# An antibody against ThiS, residue by residue

Our target is ThiS from Chloroflexota, a small sulfur carrier protein of thiamine biosynthesis.

Here is its sequence: MINIILNGKEIKINKLLSVQQLLIKENLDKKMLAVAINGSIIERQDYEQTIIEEEDRIEIVRPVGGG

The site we are looking at mixes acidic side chains with isoleucines, much of it in loops, with contributions from strands and helices.

Our binder is an antibody Fv that starts like this: VH: QITLKESGPTLVKPTQTLTLTCTFSGFSLAAINVRASWIRQPPGKALEWLALIRFGDMRRNNPSLKSRLTVTKDTSKNQVVLTMTNMDPVDTATYYCARLNREGAFEYWGQGTLVTVSS VL: DIQMTQSPSSLSTSVGDRVTITCRASQGVSDFLAWYQQKPGKAPKLLIYEASTLQSGVASRFSGSGSGTDFTFTISSLQPEDVATYFCQQSLKRPWTFGQGTKLEIK

Predicted starting complex, target first:
């Protein structure tokens, strides 16, 4: 298990999870989302090959508007 | 075939800034799954991890060296550059660059370059 | 920082013998542990990663075991070319740290 920060909250996940695997675990894999790791945007085509590491700060944002 | 090669000065005077370049062949530093590190080994002593660089300019430095270290990459030249300020004789070591595997082990190493710091 | 302590610091044994080297972490590192071989004047060579996974191209006489804080590296039948210094390394928590090494010689 490794420690990461997901949307400001510290959580533990299995080592060697990809971004795609994290989205599946969080039931977010079929939604319209933006994903950033440590301030860098991860493109959808890169989700499967992008491995999450200890102390990564991950932001998952839904396109939700007030308008 | 994957290879790494360190280049830079072999003799540095105290207080000077060291700049070392690692040139990679057989893969692209632009790839999202590529991680590179600098590691040093003082003569007869244990290896010491210095720095990590990942995609998107993500980097981590060994906190024992604080702001002395800067690591950058130039993907157009397939190079990683280590800059280390205020060199001291205790910094005399063989400096290696290395590529990590997925599990965080150093799978590919350069041959190393001995940097001697003396007047 | 996680200290990695190896035992023994040196070892002299005969060709064909079983060699065992241990590595202890000051904190649990799960299975984030690698073993390296280093010959004089050469860069380290990765032998084992994830505590027990043999690196591609490495002879099957090398093996590793353990998890948490206590790890063991084994050479099942020592060969002349195995004379080297061996190091463990943890990769769970930065700064990543190495053991001080075990020098292996043939008597």
């Amino acid at each position: 298990m490794i420690n990461i920060i997901l949307n400001g909250k510290e959580i533990k996940i299995n080592k060697l999870l990809s971004v795609q695997q994290l989205l599946i675990k969080e039931n977010l894999d079929k939604k319209m989302l933006a994903v950033a790791i440590n301030g860098s945007i991860i493109e959808r085509q890169d989700y499967e090959q992008t491995i999450i590491e200890e102390e990564d700060r991950i932001e998952i944002v839904r396109p939700v508007g007030g308008g | 075939q994957i290879t790494l090669k360190e280049s830079g000065p072999t003799l540095v005077k105290p207080t000077q800034t060291l700049t070392l370049t690692c040139t990679f062949s057989g893969f692209s530093l632009a790839a999202i799954n590529v991680r590179a590190s600098w590691i040093r080994q003082p003569p007869g002593k244990a290896l010491e991890w210095l720095a990590l660089i990942r995609f998107g300019d993500m980097r981590r430095n060994n906190p024992s060296l604080k702001s002395r270290l800067t690591v950058t990459k130039d993907t157009s030249k397939n190079q990683v550059v280590l800059t280390m300020t205020n060199m001291d004789p205790v910094d005399t070591a063989t400096y290696y660059c290395a590529r990590l595997n997925r599990e965080g082990a150093f799978e590919y190493w350069g041959q190393g370059t001995l940097v001697t710091v003396s007047s | 920082d996680i200290q990695m302590t190896q035992s023994p610091s040196s070892l002299s044994t005969s060709v064909g013998d079983r060699v065992t080297i241990t590595c202890r972490a000051s904190q649990g590192v799960s299975d984030f542990l690698a073993w390296y071989q280093q010959k004089p004047g050469k860069a380290p060579k990765l032998l084992i990663y994830e505590a027990s996974t043999l690196q591609s191209g490495v002879a099957s006489r090398f093996s590793g075991s353990g998890s948490g804080t206590d790890f063991t590296f084994t050479i099942s039948s020592l060969q002349p070319e195995d004379v080297a210094t061996y190091f463990c390394q943890q990769s769970l928590k930065r700064p990543w740290t190495f053991g001080q090494g075990t020098k292996l010689e043939i008597k």

I mark its heavy and light chains with H: and L:, numbering each sequentially, and leave target residues unprefixed. Every structure and outcome I describe is computed, not measured.

At the outset, H:R35, H:R54 and L:R94 face the acidic run from E53 to D56. H:F55 and H:M58 cover the area around I37, H:I32 rests against D46, Q49 and T50, and H:R102 lies on I51. Each design makes replacements in the best sequence so far, which I call the template.

## The light-chain rim and the acidic loop

We begin with L:D31R and L:F32E, which together are predicted neither to help nor to hurt binding. L:31 has no lasting contact in either form. The ring of L:F32 lies against I2 and K15, whereas the glutamate gives up I2 and forms a salt bridge with K15. Perhaps the charge pair offsets the lost packing. The template stays.

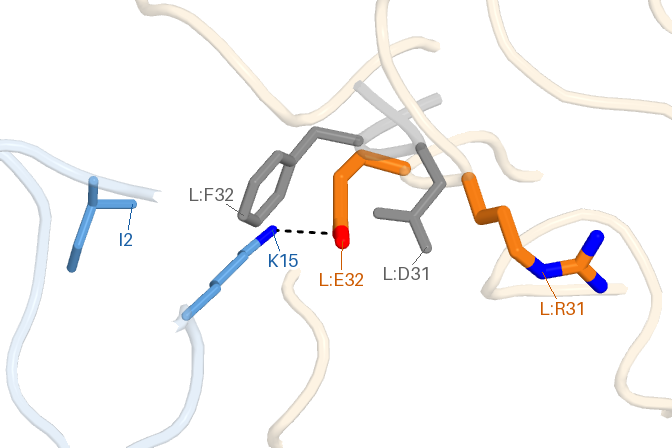
Here are L:F32E and L:D31R with I2 and K15, showing old side chains in gray, new ones in orange and target residues in blue. The close-ups each come from a single predicted structure, whose polar contacts are dashed; the description keeps to bonds found in a majority of the models.

Next, the combination of H:R54K and L:R94T greatly decreases predicted affinity. In the template, H:R54 pairs with E53 and D56 and hydrogen-bonds to the I51 backbone, while L:R94 pairs with E55 and bonds to the E54 backbone. The variant cannot be placed reliably on the target. Lysine keeps the charge but lacks arginine's broad array of hydrogen-bond donors, and threonine has neither charge nor reach. Either could be responsible.

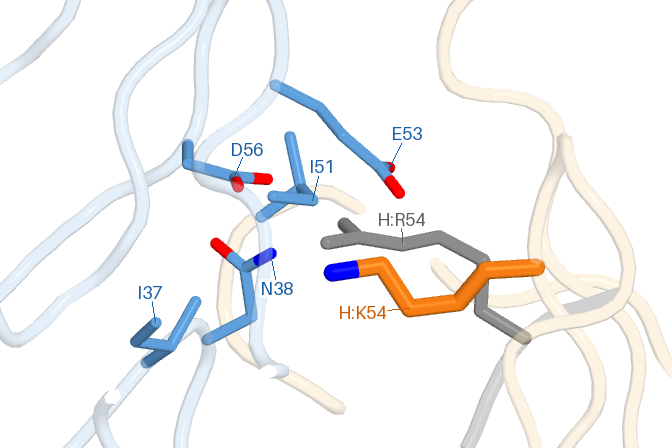
We see H:R54K with I37, N38, I51, E53 and D56.

The L:D31Y variant seems, in the model, to bind about as strongly as the template. Neither aspartate nor tyrosine holds on to the target, which may explain the indifference. We keep aspartate.

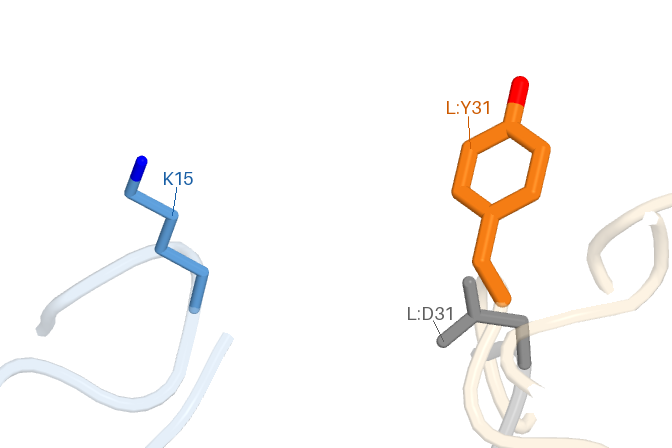
This view shows L:D31Y and the target's K15.

Now we evaluate H:R35M with L:R94H, and predicted binding suffers badly. These arginines form salt bridges with E53 and E55, respectively, and without them no dependable binding arrangement emerges. Methionine is neutral and histidine mostly so, suggesting that the acidic loop needs positive partners, though we cannot separate the two effects.

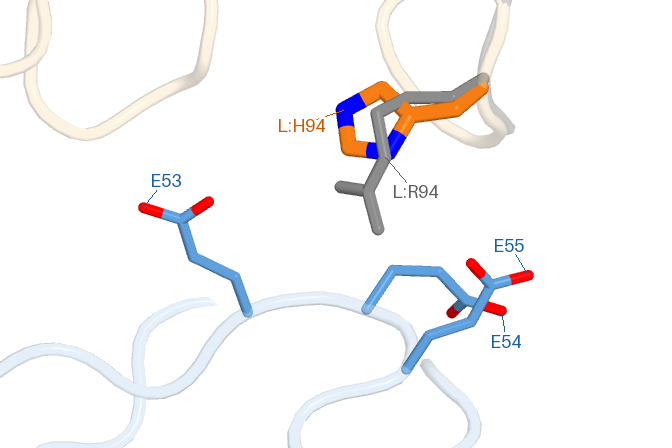
L:R94H is overlaid on the template's pose, beside E53, E54 and E55.

## The heavy-chain loops and their neighbours

Making H:N33S and H:R60Y together increases the computed affinity. The asparagine only brushes Q49, while the smaller serine settles against it. At H:60, glancing contacts with N38 and E55 become equally faint ones with N38 and D56. A closer fit at Q49 is plausible, but either replacement could supply the gain. Both enter the template.

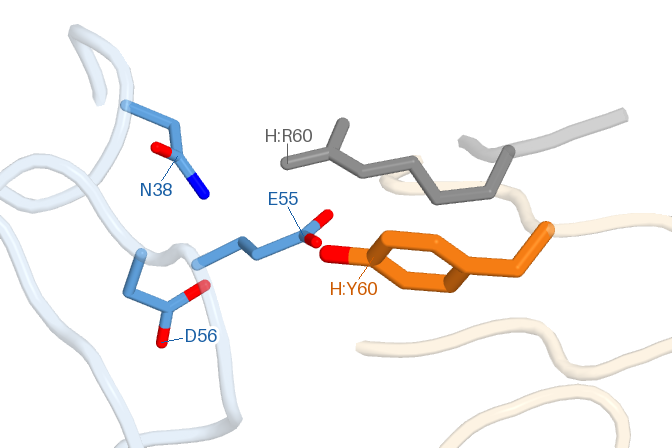
H:R60Y appears with N38, E55 and D56.

The design with H:R54K and H:F55L is expected to bind far less strongly than this new template. H:R54 ties the I51 backbone to D56, and H:F55 sits on I37, I42 and T50. The variant has no trustworthy placement. Although lysine is still positive and leucine still hydrophobic, I infer that shape matters at one or both positions.

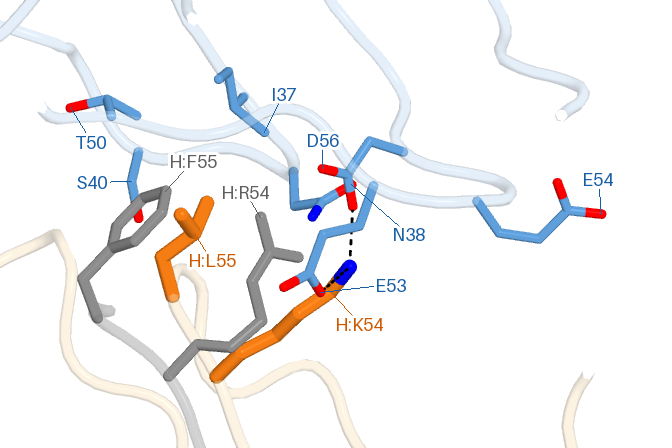
H:F55L and H:R54K are drawn with target residues including I37, T50, E53 and D56.

When we evaluate H:R102Y with L:L92Y, modelled binding falls sharply. In the template, H:R102 lies across I51 and hydrogen-bonds to Q21 and the E48 backbone, while L:L92 meets I2. The bulky rings may fit poorly, but the variant's position is too uncertain to tell us. Neither is kept.

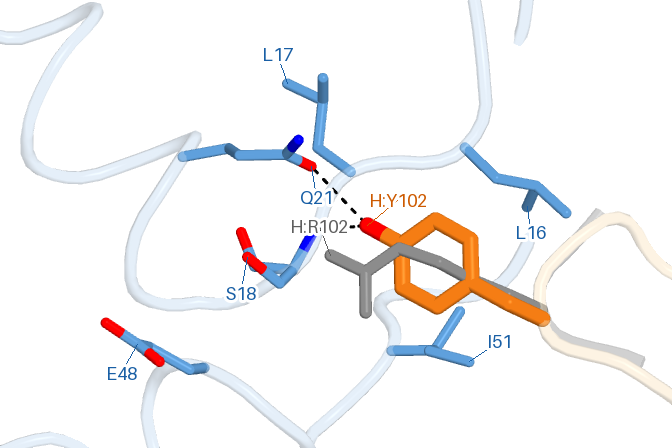
Here is H:R102Y among target residues including S18, Q21, E48 and I51.

The pair H:Y60H and H:A105S raises predicted affinity. Histidine loses the tyrosine's faint contacts with N38 and D56, and H:105 has no stable contact before or after. Elsewhere, the backbone of L:R94 gains a hydrogen bond to E54. The effect may be indirect, since the local contacts don't explain it. We carry both forward.

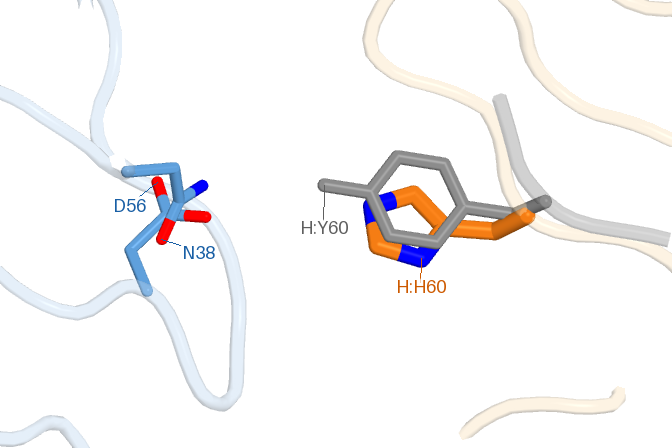
We see H:Y60H with N38 and D56.

## The light-chain periphery and the surface around Q49

It seems that the variant with L:D31Y and L:T53S binds less strongly than the template, according to the prediction. Neither position steadily engages the target in either design, so contacts offer no explanation. L:D31Y alone makes little difference in the starting design, which casts suspicion on L:T53S, but the background now differs.

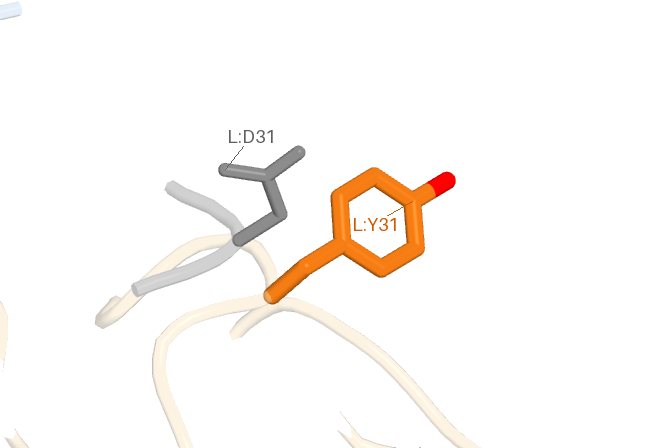
L:D31Y is shown with no target residue close enough to draw.

We next evaluate H:S33N with H:R102Y, which hurts predicted binding. The restored asparagine stays against Q49 and adds a hydrogen bond to it. Tyrosine keeps the Q21 bond and I51 packing and reaches the S18 backbone, but loses the arginine's salt bridge and backbone bond with E48. Losing that charge pair may be costly, though undoing the serine could matter too. The template stands.

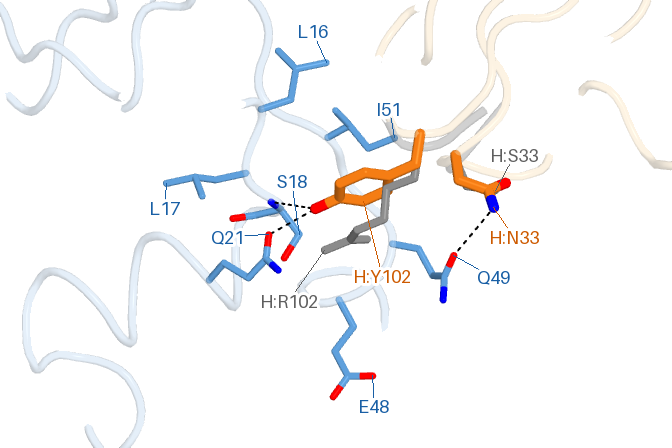
H:R102Y and H:S33N appear with target residues including S18, Q21, E48, Q49 and I51.

## The acidic loop and the target's amino terminus

Together, H:R35K and H:R54I decrease computed affinity by a wide margin. Both arginines press against E53, with H:R35 forming a salt bridge to it and H:R54 one to D56. The variant finds no convincing fit. Isoleucine cannot supply those polar interactions, and lysine may not reproduce arginine's geometry.

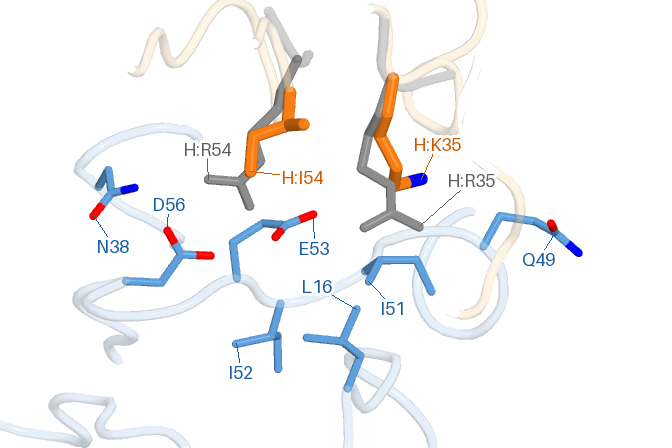
H:R54I and H:R35K are overlaid on the template's pose, with target residues including I51, E53 and D56.

The L:V29D variant is predicted to bind more strongly than the template. Valine has no persistent contact, whereas aspartate rests against M1 and hydrogen-bonds to its backbone. L:L92 also comes to lie on M1. This replacement comes alone, so we can credit it, probably because it offers a hydrogen-bond acceptor that valine's side chain lacks. It joins the template.

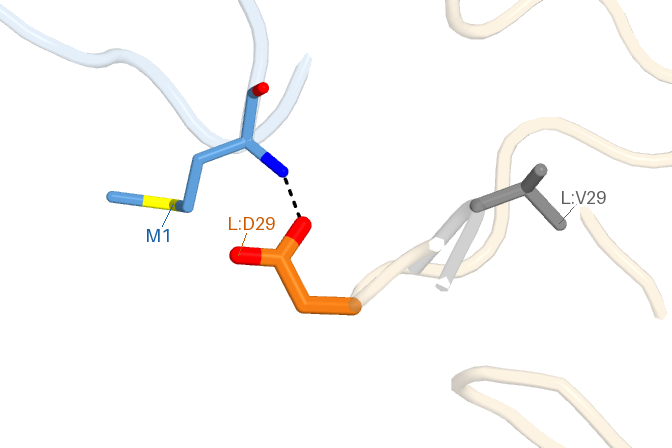
L:V29D is shown beside M1, with the old binder overlaid on the new pose.

Evaluating L:K93G, we find that it hurts modelled binding. Lysine forms a salt bridge with E54, which glycine hardly reaches. The lost charge pair is the simplest reading, although glycine may also loosen the loop. We keep lysine.

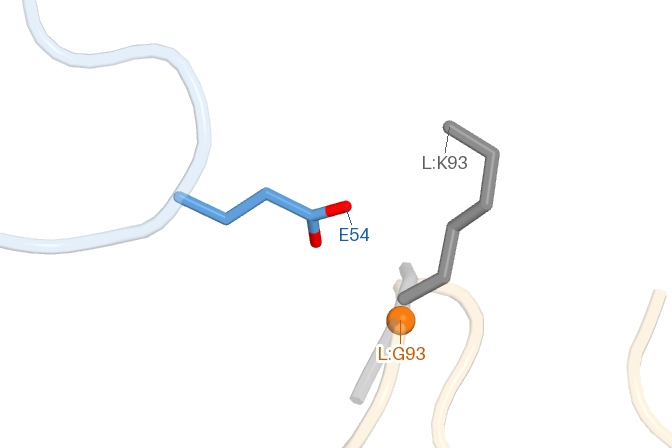
This view shows L:K93G with E54.

## The patch around I37 and its partners

Combining H:M58Y with L:L92S lowers the expected affinity. Methionine covers I37 and N38, but tyrosine retains only N38. Serine trades leucine's packing on M1 for passing contact with M1, I2 and E54. Both replacements shed hydrophobic contact, so either may contribute, and neither is kept.

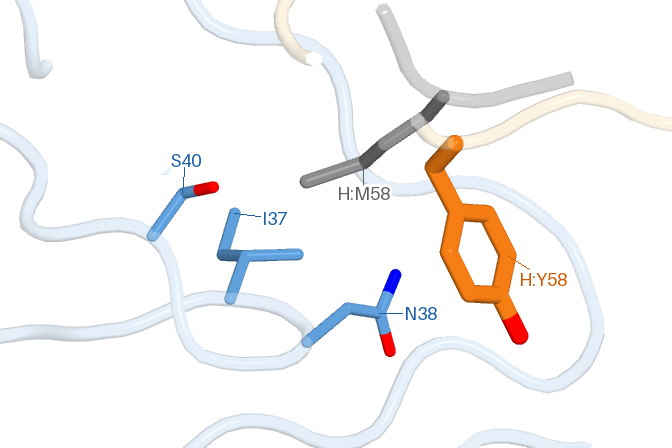
H:M58Y is drawn with I37, N38 and S40.

The variant with H:R54H and H:F55L seems, by prediction, to bind much less strongly than the template. It gives up the arginine that reaches I51 and D56 and the ring that covers I37, I42 and T50, and no reliable complex results. Histidine is shorter and largely uncharged, and leucine offers less surface, so both are plausible causes.

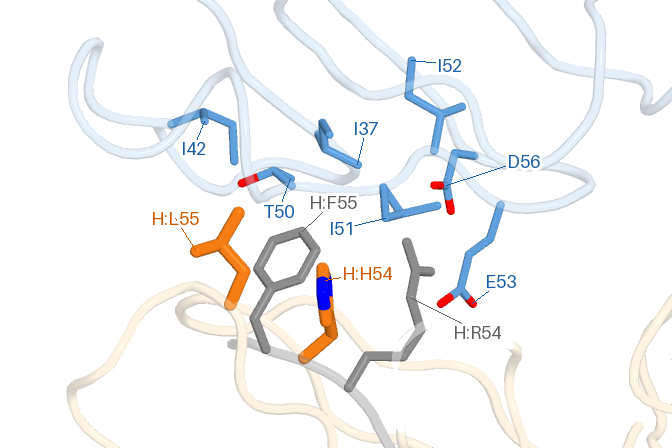
H:F55L and H:R54H appear with target residues including I37, I42, T50, I51 and D56.

## The interface as a whole

Our best design carries H:N33S, H:R60H, H:A105S and L:V29D. Its predicted binding is far better than that of the starting design, with moderate confidence in the modelled interface.

Here is its sequence: VH: QITLKESGPTLVKPTQTLTLTCTFSGFSLAAISVRASWIRQPPGKALEWLALIRFGDMRHNNPSLKSRLTVTKDTSKNQVVLTMTNMDPVDTATYYCARLNREGSFEYWGQGTLVTVSS VL: DIQMTQSPSSLSTSVGDRVTITCRASQGDSDFLAWYQQKPGKAPKLLIYEASTLQSGVASRFSGSGSGTDFTFTISSLQPEDVATYFCQQSLKRPWTFGQGTKLEIK

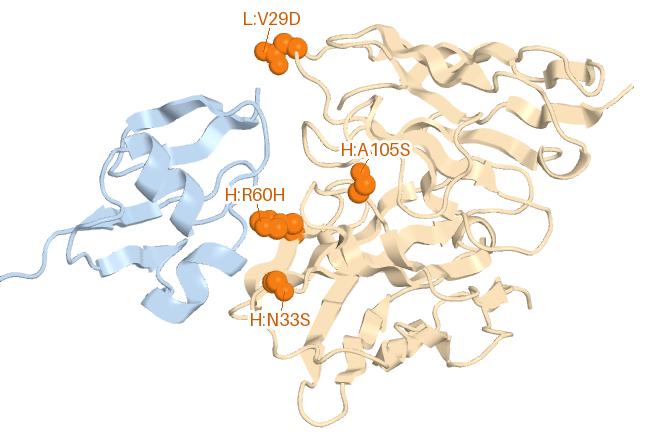
The whole final complex shows the target in pale blue, the binder in pale orange and side chains that differ from the start as orange spheres.

So what does this target want? The predictions favor positive side chains along its acidic surface: arginines at H:35, H:54, H:102 and L:94, and lysine at L:93. Only the lysine is tested alone, but every design that replaces H:R35, H:R54 or L:R94 fares far worse.

They also favor hydrophobic cover, with phenylalanine at H:55 and methionine at H:58 over I37, and leucine at L:92 against M1, again on the evidence of paired replacements. At the edges, they favor aspartate at L:29 for the M1 backbone, while serine at H:33, histidine at H:60 and serine at H:105 arrive in favorable pairs. L:31 offers no evident gain. To follow these predictions, avoid stripping charge from the residues facing the acidic loop, thinning the hydrophobic contacts, or assuming that lysine can stand in for arginine.